# Interface mutations in a minibinder against Transgelin-3

## The starting interface

The starting design was an 88-residue helical minibinder, modelled with its first and third helices lying against Transgelin-3 from scallops (Pectinidae). All structures and binding outcomes described here were computed, and none was measured.

Target sequence: MSTRATKSGAAWSNEKKMEENYDREDAQGTPKHIINWINSVMSGEKDYVECKDTDWKSLCTFLRDGVILCKFINILLAKEEKPKVLFSKKCANSFAAMTNIENFNKGCETYGLAKEFSFQSGDLWELRKGPFYNVINCLHSLGFTANSKSYIPAYAGEITKYADRD

Starting binder sequence: SEEARRYRRIIAELQAMRRLLRRQIGRGNEGARRLLPRVERLLRMAQQRADLVDLLRRVFEANDEFEEIMAAAGGEDLEEFERAYFAQ

On binder helix 1, Arg5, Arg6 and Arg9 formed salt bridges with target Glu102, and Arg6 also hydrogen-bonded to target Asn103. Binder Ile10, Glu13 and Val59 gathered around target Phe95, while Leu56, Arg57 and Phe60 of helix 3 covered target Leu86, Phe87, Ser88 and Thr99. Further along that helix, Asn63, Asp64, Glu67 and Glu68 met the target loop bearing Lys90, Ala92 and Asn93. Phe86, in the binder's tail, rested on target Ser94.

Each trial was built on and compared with the best design so far, termed the reference.

## The face of helix 3

The first trial, N63Y, replaced a binder asparagine that hydrogen-bonded to target Asn93. Predicted affinity declined from that of the reference, and the mutation was dropped. The variant could not be placed reliably on the target, possibly because a rigid aromatic ring was too bulky for this position.

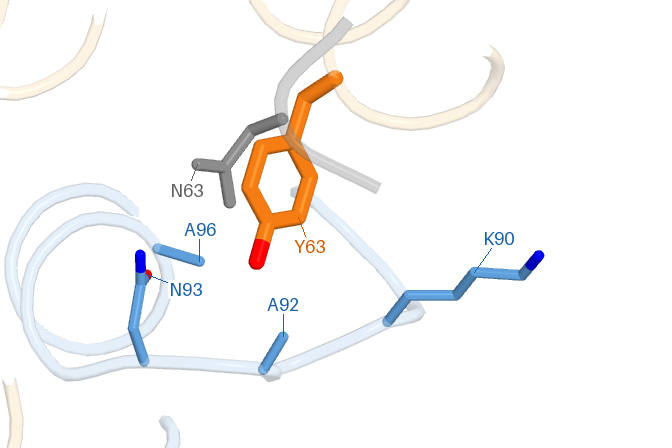
N63Y near target Lys90, Ala92, Asn93 and Ala96, with the old side chain in gray, the new one in orange and target residues in blue. Dashes in these pictures mark polar contacts in a single prediction; only those that persist from model to model count as bonds in the text.

E67D shortened a binder glutamate that lay against target Ala92 and Asn93 and hydrogen-bonded to the latter. The mutation was predicted to be affinity-reducing, so Glu67 stayed. No dependable bound structure emerged. Since aspartate preserves the charge but has one methylene less, the side chain's reach probably mattered.

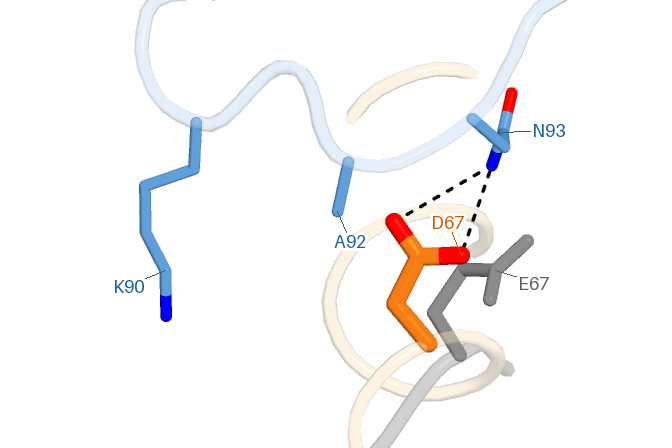
E67D beside target Lys90, Ala92 and Asn93.

With D64P, the binder was modified at an aspartate that rested against target Lys90. Its computed affinity fell sharply, and the reference was retained. The binding geometry became uncertain. Proline lacks the amide hydrogen needed for helical hydrogen bonding, so it may have distorted helix 3 while also removing a negative charge near the lysine.

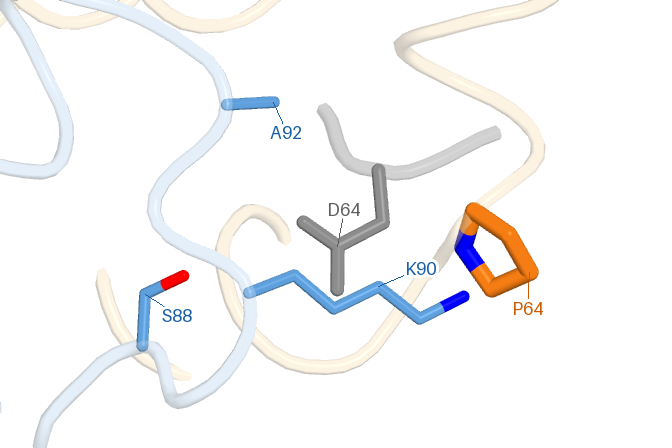
D64P laid onto the reference pose, with target Ser88, Lys90 and Ala92.

The next trial paired L56F with R57K, at binder positions that contacted target Thr99 and Leu86, respectively. The pair was a large loss for predicted binding and was discarded. The variant had no well-defined position on the target. Crowding by the phenylalanine or loss of the arginine's packing could have been responsible, but neither mutation was tested alone.

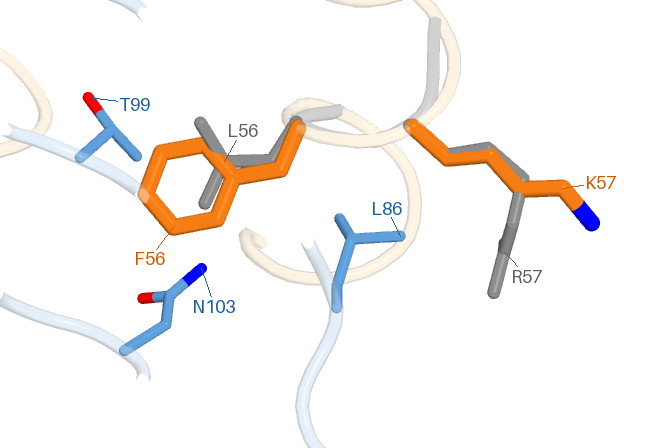
L56F and R57K laid onto the reference pose, with target Leu86, Thr99 and Asn103.

## Around target Asn93, Ser94 and Phe95

E13N and Y85D were introduced together. Binder Glu13 had hydrogen-bonded to target Asn93 and leaned on Phe95, whereas binder Tyr85 had only grazed target Ser94 and Phe95. This variant was predicted to be a much stronger binder and became the reference.

Asn13 kept the contact with target Phe95 but not the hydrogen bond. Asp85 hydrogen-bonded to target Ser94 and the Phe95 backbone and also packed against Phe95, while binder Phe86 lost its contact with Ser94. A small polar residue may have seated the tail more closely, although the gain could not be assigned to either mutation alone.

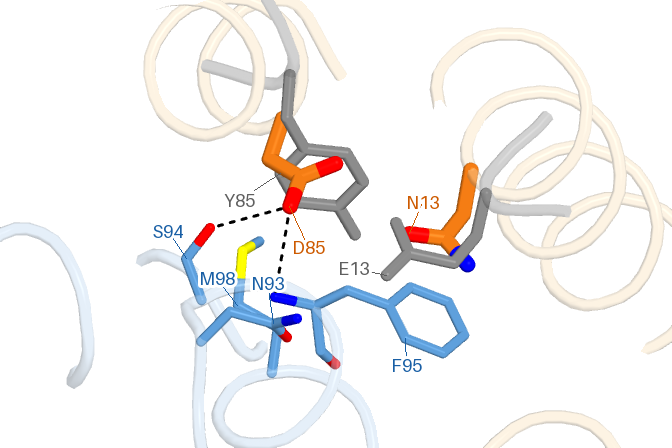
E13N and Y85D around target Asn93, Ser94, Phe95 and Met98.

E82N altered a glutamate on binder helix 4 that touched target Asn93 and hydrogen-bonded to both the side chain and backbone of target Ser94. Modelled affinity showed a decline from the reference, and Glu82 was kept. Asn82 only skimmed target Ala92, Asn93 and Ser94, suggesting that it was too short to sustain those bonds. Binder Glu67 also stopped packing against target Asn93, although binder Phe86 reached target Phe95.

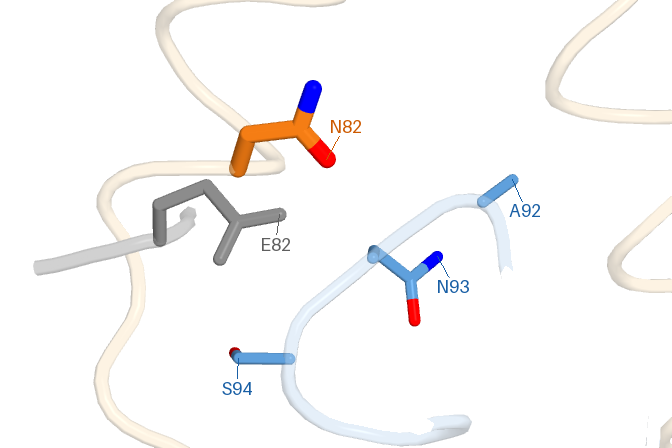
E82N beside target Ala92, Asn93 and Ser94.

N63M put methionine in place of the helix 3 asparagine that hydrogen-bonded to target Asn93. The mutation was computed to be affinity-enhancing and was carried forward.

Met63 packed against target Phe95. Binder Asn13 gained a hydrogen bond to target Asn93, the backbone of binder Ala84 gained one to target Ser94, and binder Arg6 added packing against target Glu102. In exchange, binder Glu67 lost its contacts with target Asn93, and binder Glu82 lost its bond to the Ser94 backbone. A flexible nonpolar chain probably fitted against the Phe95 ring in a way that the bulkier, stiffer tyrosine could not.

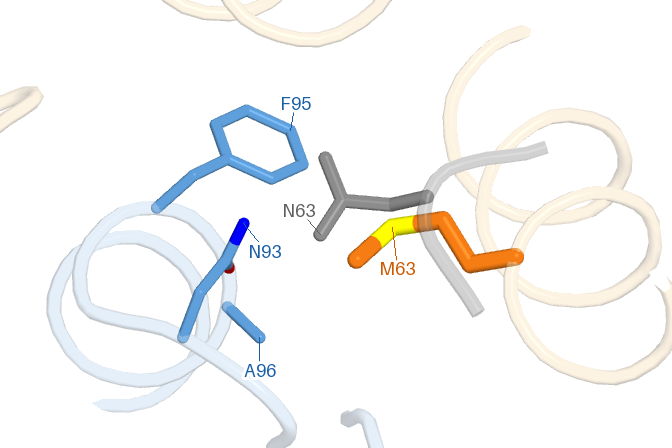
N63M with target Asn93, Phe95 and Ala96.

## The target Lys90 loop and the binder tail

D64K reversed the charge of a binder aspartate that by then made only marginal contact with target Lys90. Predicted affinity fell steeply, and the mutation was rejected. The complex could not be modelled with confidence. Repulsion between the two lysines was a plausible cause, since charges interact even without close packing.

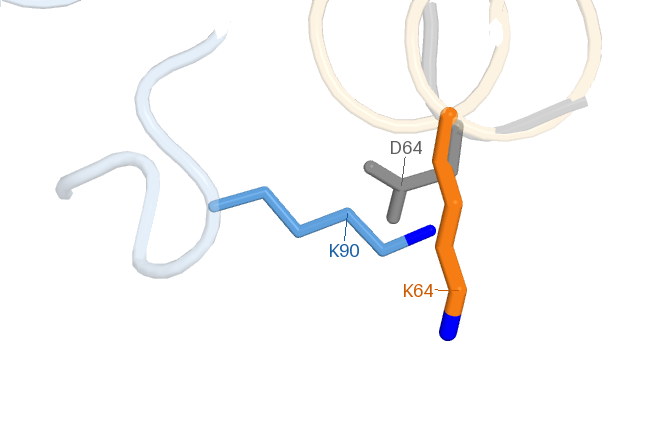
D64K laid onto the reference pose, with target Lys90.

D85N neutralized the aspartate in the binder's tail, which in this reference only brushed target Ser94. It was a gain for predicted binding, and Asn85 entered the reference. The asparagine made the same faint contact, so the contacts did not explain the improvement.

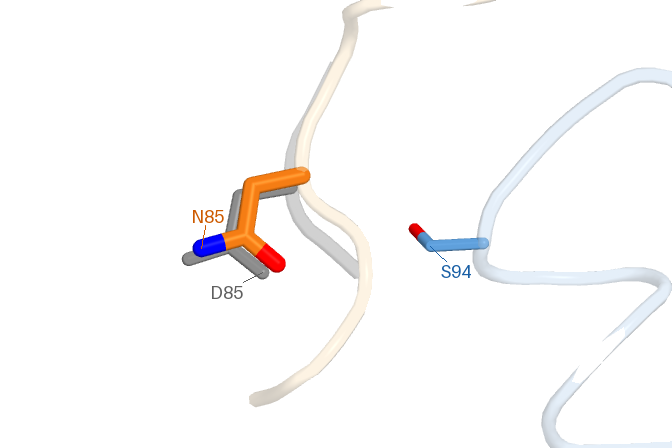
D85N next to target Ser94.

## The nonpolar center

M63A truncated the binder methionine that lay against target Phe95. The variant was expected to be a far weaker binder than the reference, so Met63 remained. Ala63 made no consistent contact with the target. Binder Arg9 lost its packing against target Met98, and the hydrogen bonds from binder Asn13 and Ala84 disappeared. New contacts from binder Glu67 and Glu82 to target Asn93, and from binder Phe86 to target Trp125, did not compensate. Alanine was probably too small to fill the space beside Phe95.

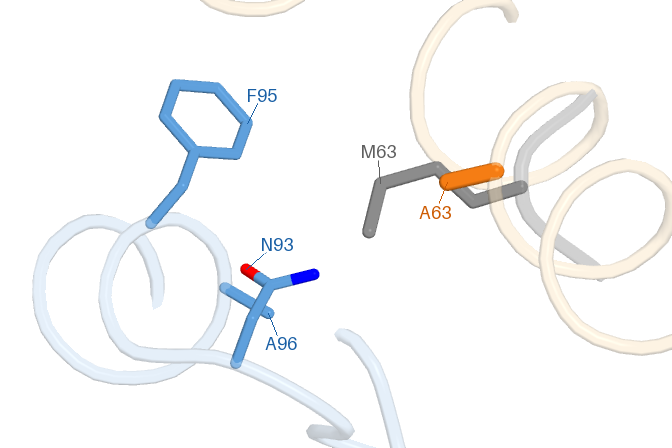
M63A with target Asn93, Phe95 and Ala96.

R5H and F60H were tested together. Binder Arg5 had only a glancing contact with target Gln120, while binder Phe60 sat among target Leu86, Phe87, Ser88, Ala96 and Thr99. The prediction was a large decline in affinity from the reference, and neither mutation was kept. No reliable binding arrangement was found. Placing a smaller, more polar ring in the largely nonpolar Phe60 site was the likelier cause, but the trial did not separate the two effects.

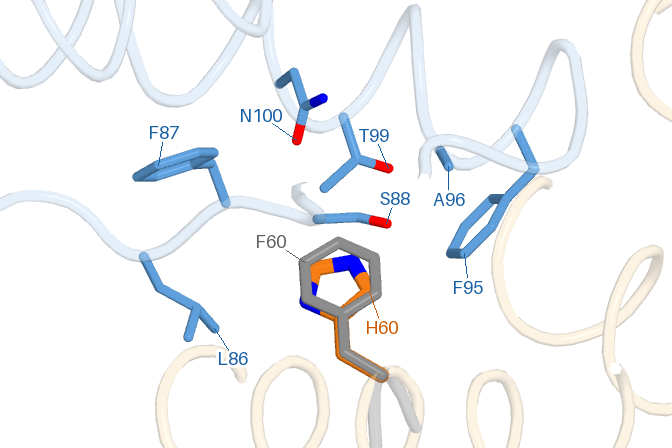
F60H laid onto the reference pose, among target residues including Leu86, Phe87, Ser88, Ala96 and Thr99.

## Helix 1, the tail and the interface rim

N13Y was combined with N85T. Binder Asn13 had hydrogen-bonded to target Asn93 and contacted Phe95, and binder Asn85 had lightly touched target Ser94. The combination was modelled as affinity-reducing and was set aside.

Tyr13 retained the Phe95 contact without the hydrogen bond, and Thr85 had no persistent partner on the target. Binder Met63 took over target Ala96 from binder Phe60, and binder Glu67 traded packing against target Ala92 for a hydrogen bond to Asn93. Binder Glu82 gained contact with Asn93 as binder Phe81 lost it. The missing bond at position 13 may have contributed, although neither mutation was isolated.

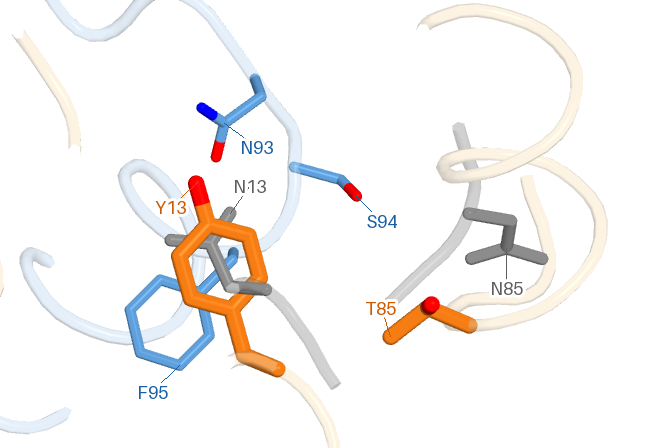
N13Y and N85T around target Asn93, Ser94 and Phe95.

Through A87S, the binder acquired a hydroxyl on a tail residue that rested against target Met98. Its computed affinity fell, and Ala87 was retained. Ser87 still packed against Met98, so the contacts offered no explanation, though a polar group may have been less suited to the nonpolar methionine.

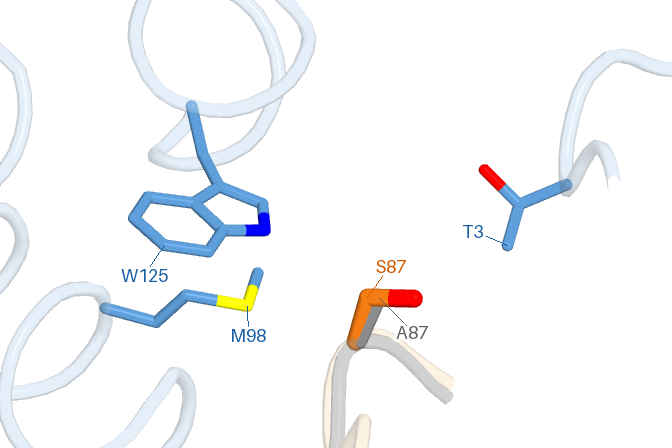
A87S with target Thr3, Met98 and Trp125.

N13L placed a nonpolar residue of similar size where binder Asn13 hydrogen-bonded to target Asn93 and touched Phe95. It was a large loss for modelled binding, and the reference stood. Leu13 still met Phe95 but could not form the hydrogen bond. Binder Phe81 and Phe86 lost their packing against target Asn93, and binder Glu67 exchanged its contact with target Ala92 for a salt bridge to Lys90. With Met63 present, the asparagine's amide probably helped organize the interface around Asn93, consistent with the Tyr13 variant.

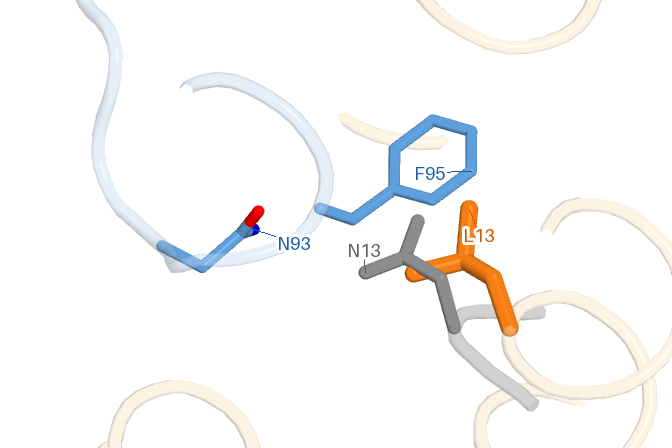
N13L beside target Asn93 and Phe95.

D64R substituted arginine for the binder aspartate at the fringe of target Lys90. The variant was predicted to bind much more weakly than the reference and was not adopted. Arg64 found no stable target contact, binder Phe60 lost target Ala96, and binder Glu67 lost target Ala92. Proline, lysine and arginine had all removed the negative charge at this position, suggesting that it mattered despite little direct contact.

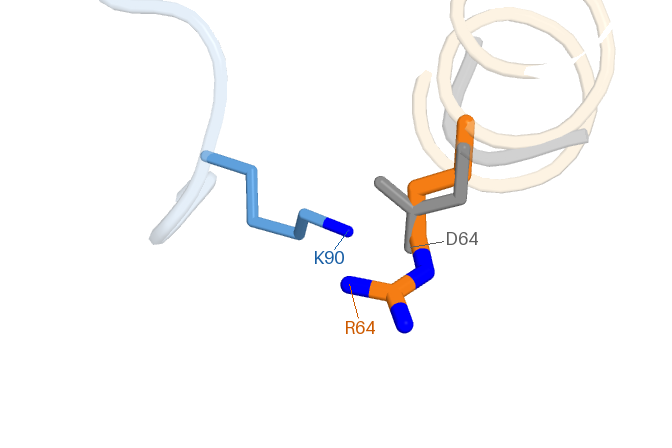
D64R near target Lys90.

## The final interface

The best design carried E13N, N63M and Y85N, the last reached through Y85D and then D85N. Its predicted binding was far better than that of the starting design, and its interface was modelled with confidence.

Final binder sequence: SEEARRYRRIIANLQAMRRLLRRQIGRGNEGARRLLPRVERLLRMAQQRADLVDLLRRVFEAMDEFEEIMAAAGGEDLEEFERANFAQ

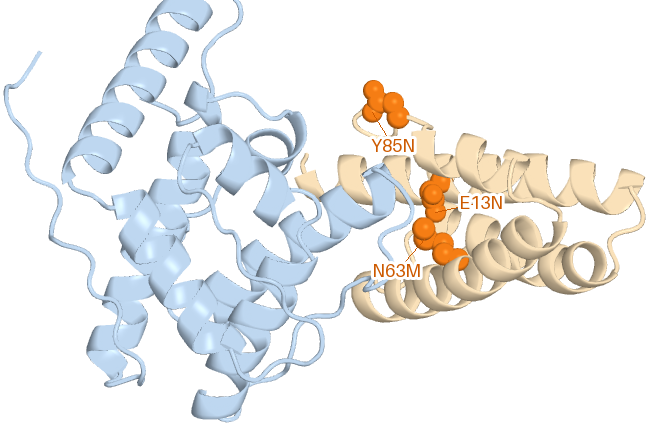
The whole final complex, with the target in pale blue, the binder in pale orange and side chains that differ from the start as orange spheres.

Overall, the predictions favored a binder that surrounded target Phe95 with nonpolar side chains, namely Ile10, Val59, Phe86 and a flexible methionine at position 63. Binder Phe60, supported by Leu56 and Arg57, covered the adjoining patch around target Leu86 and Thr99. Polar contacts bordered this center: binder Arg6 and Arg9 paired with target Glu102, binder Asn13 bonded to target Asn93, and the backbones of binder Ala84 and Phe86 bonded to target Ser94. Several of these positions were never varied alone, so their roles rested mainly on the modelled structure.

Elsewhere on the binder, the predictions favored aspartate at 64, glutamate at 67 and 82, asparagine over aspartate at 85, and alanine over serine at 87. They argued against proline or positive charge at 64, tyrosine or alanine at 63, leucine at 13, and the pairs L56F with R57K, R5H with F60H, and N13Y with N85T.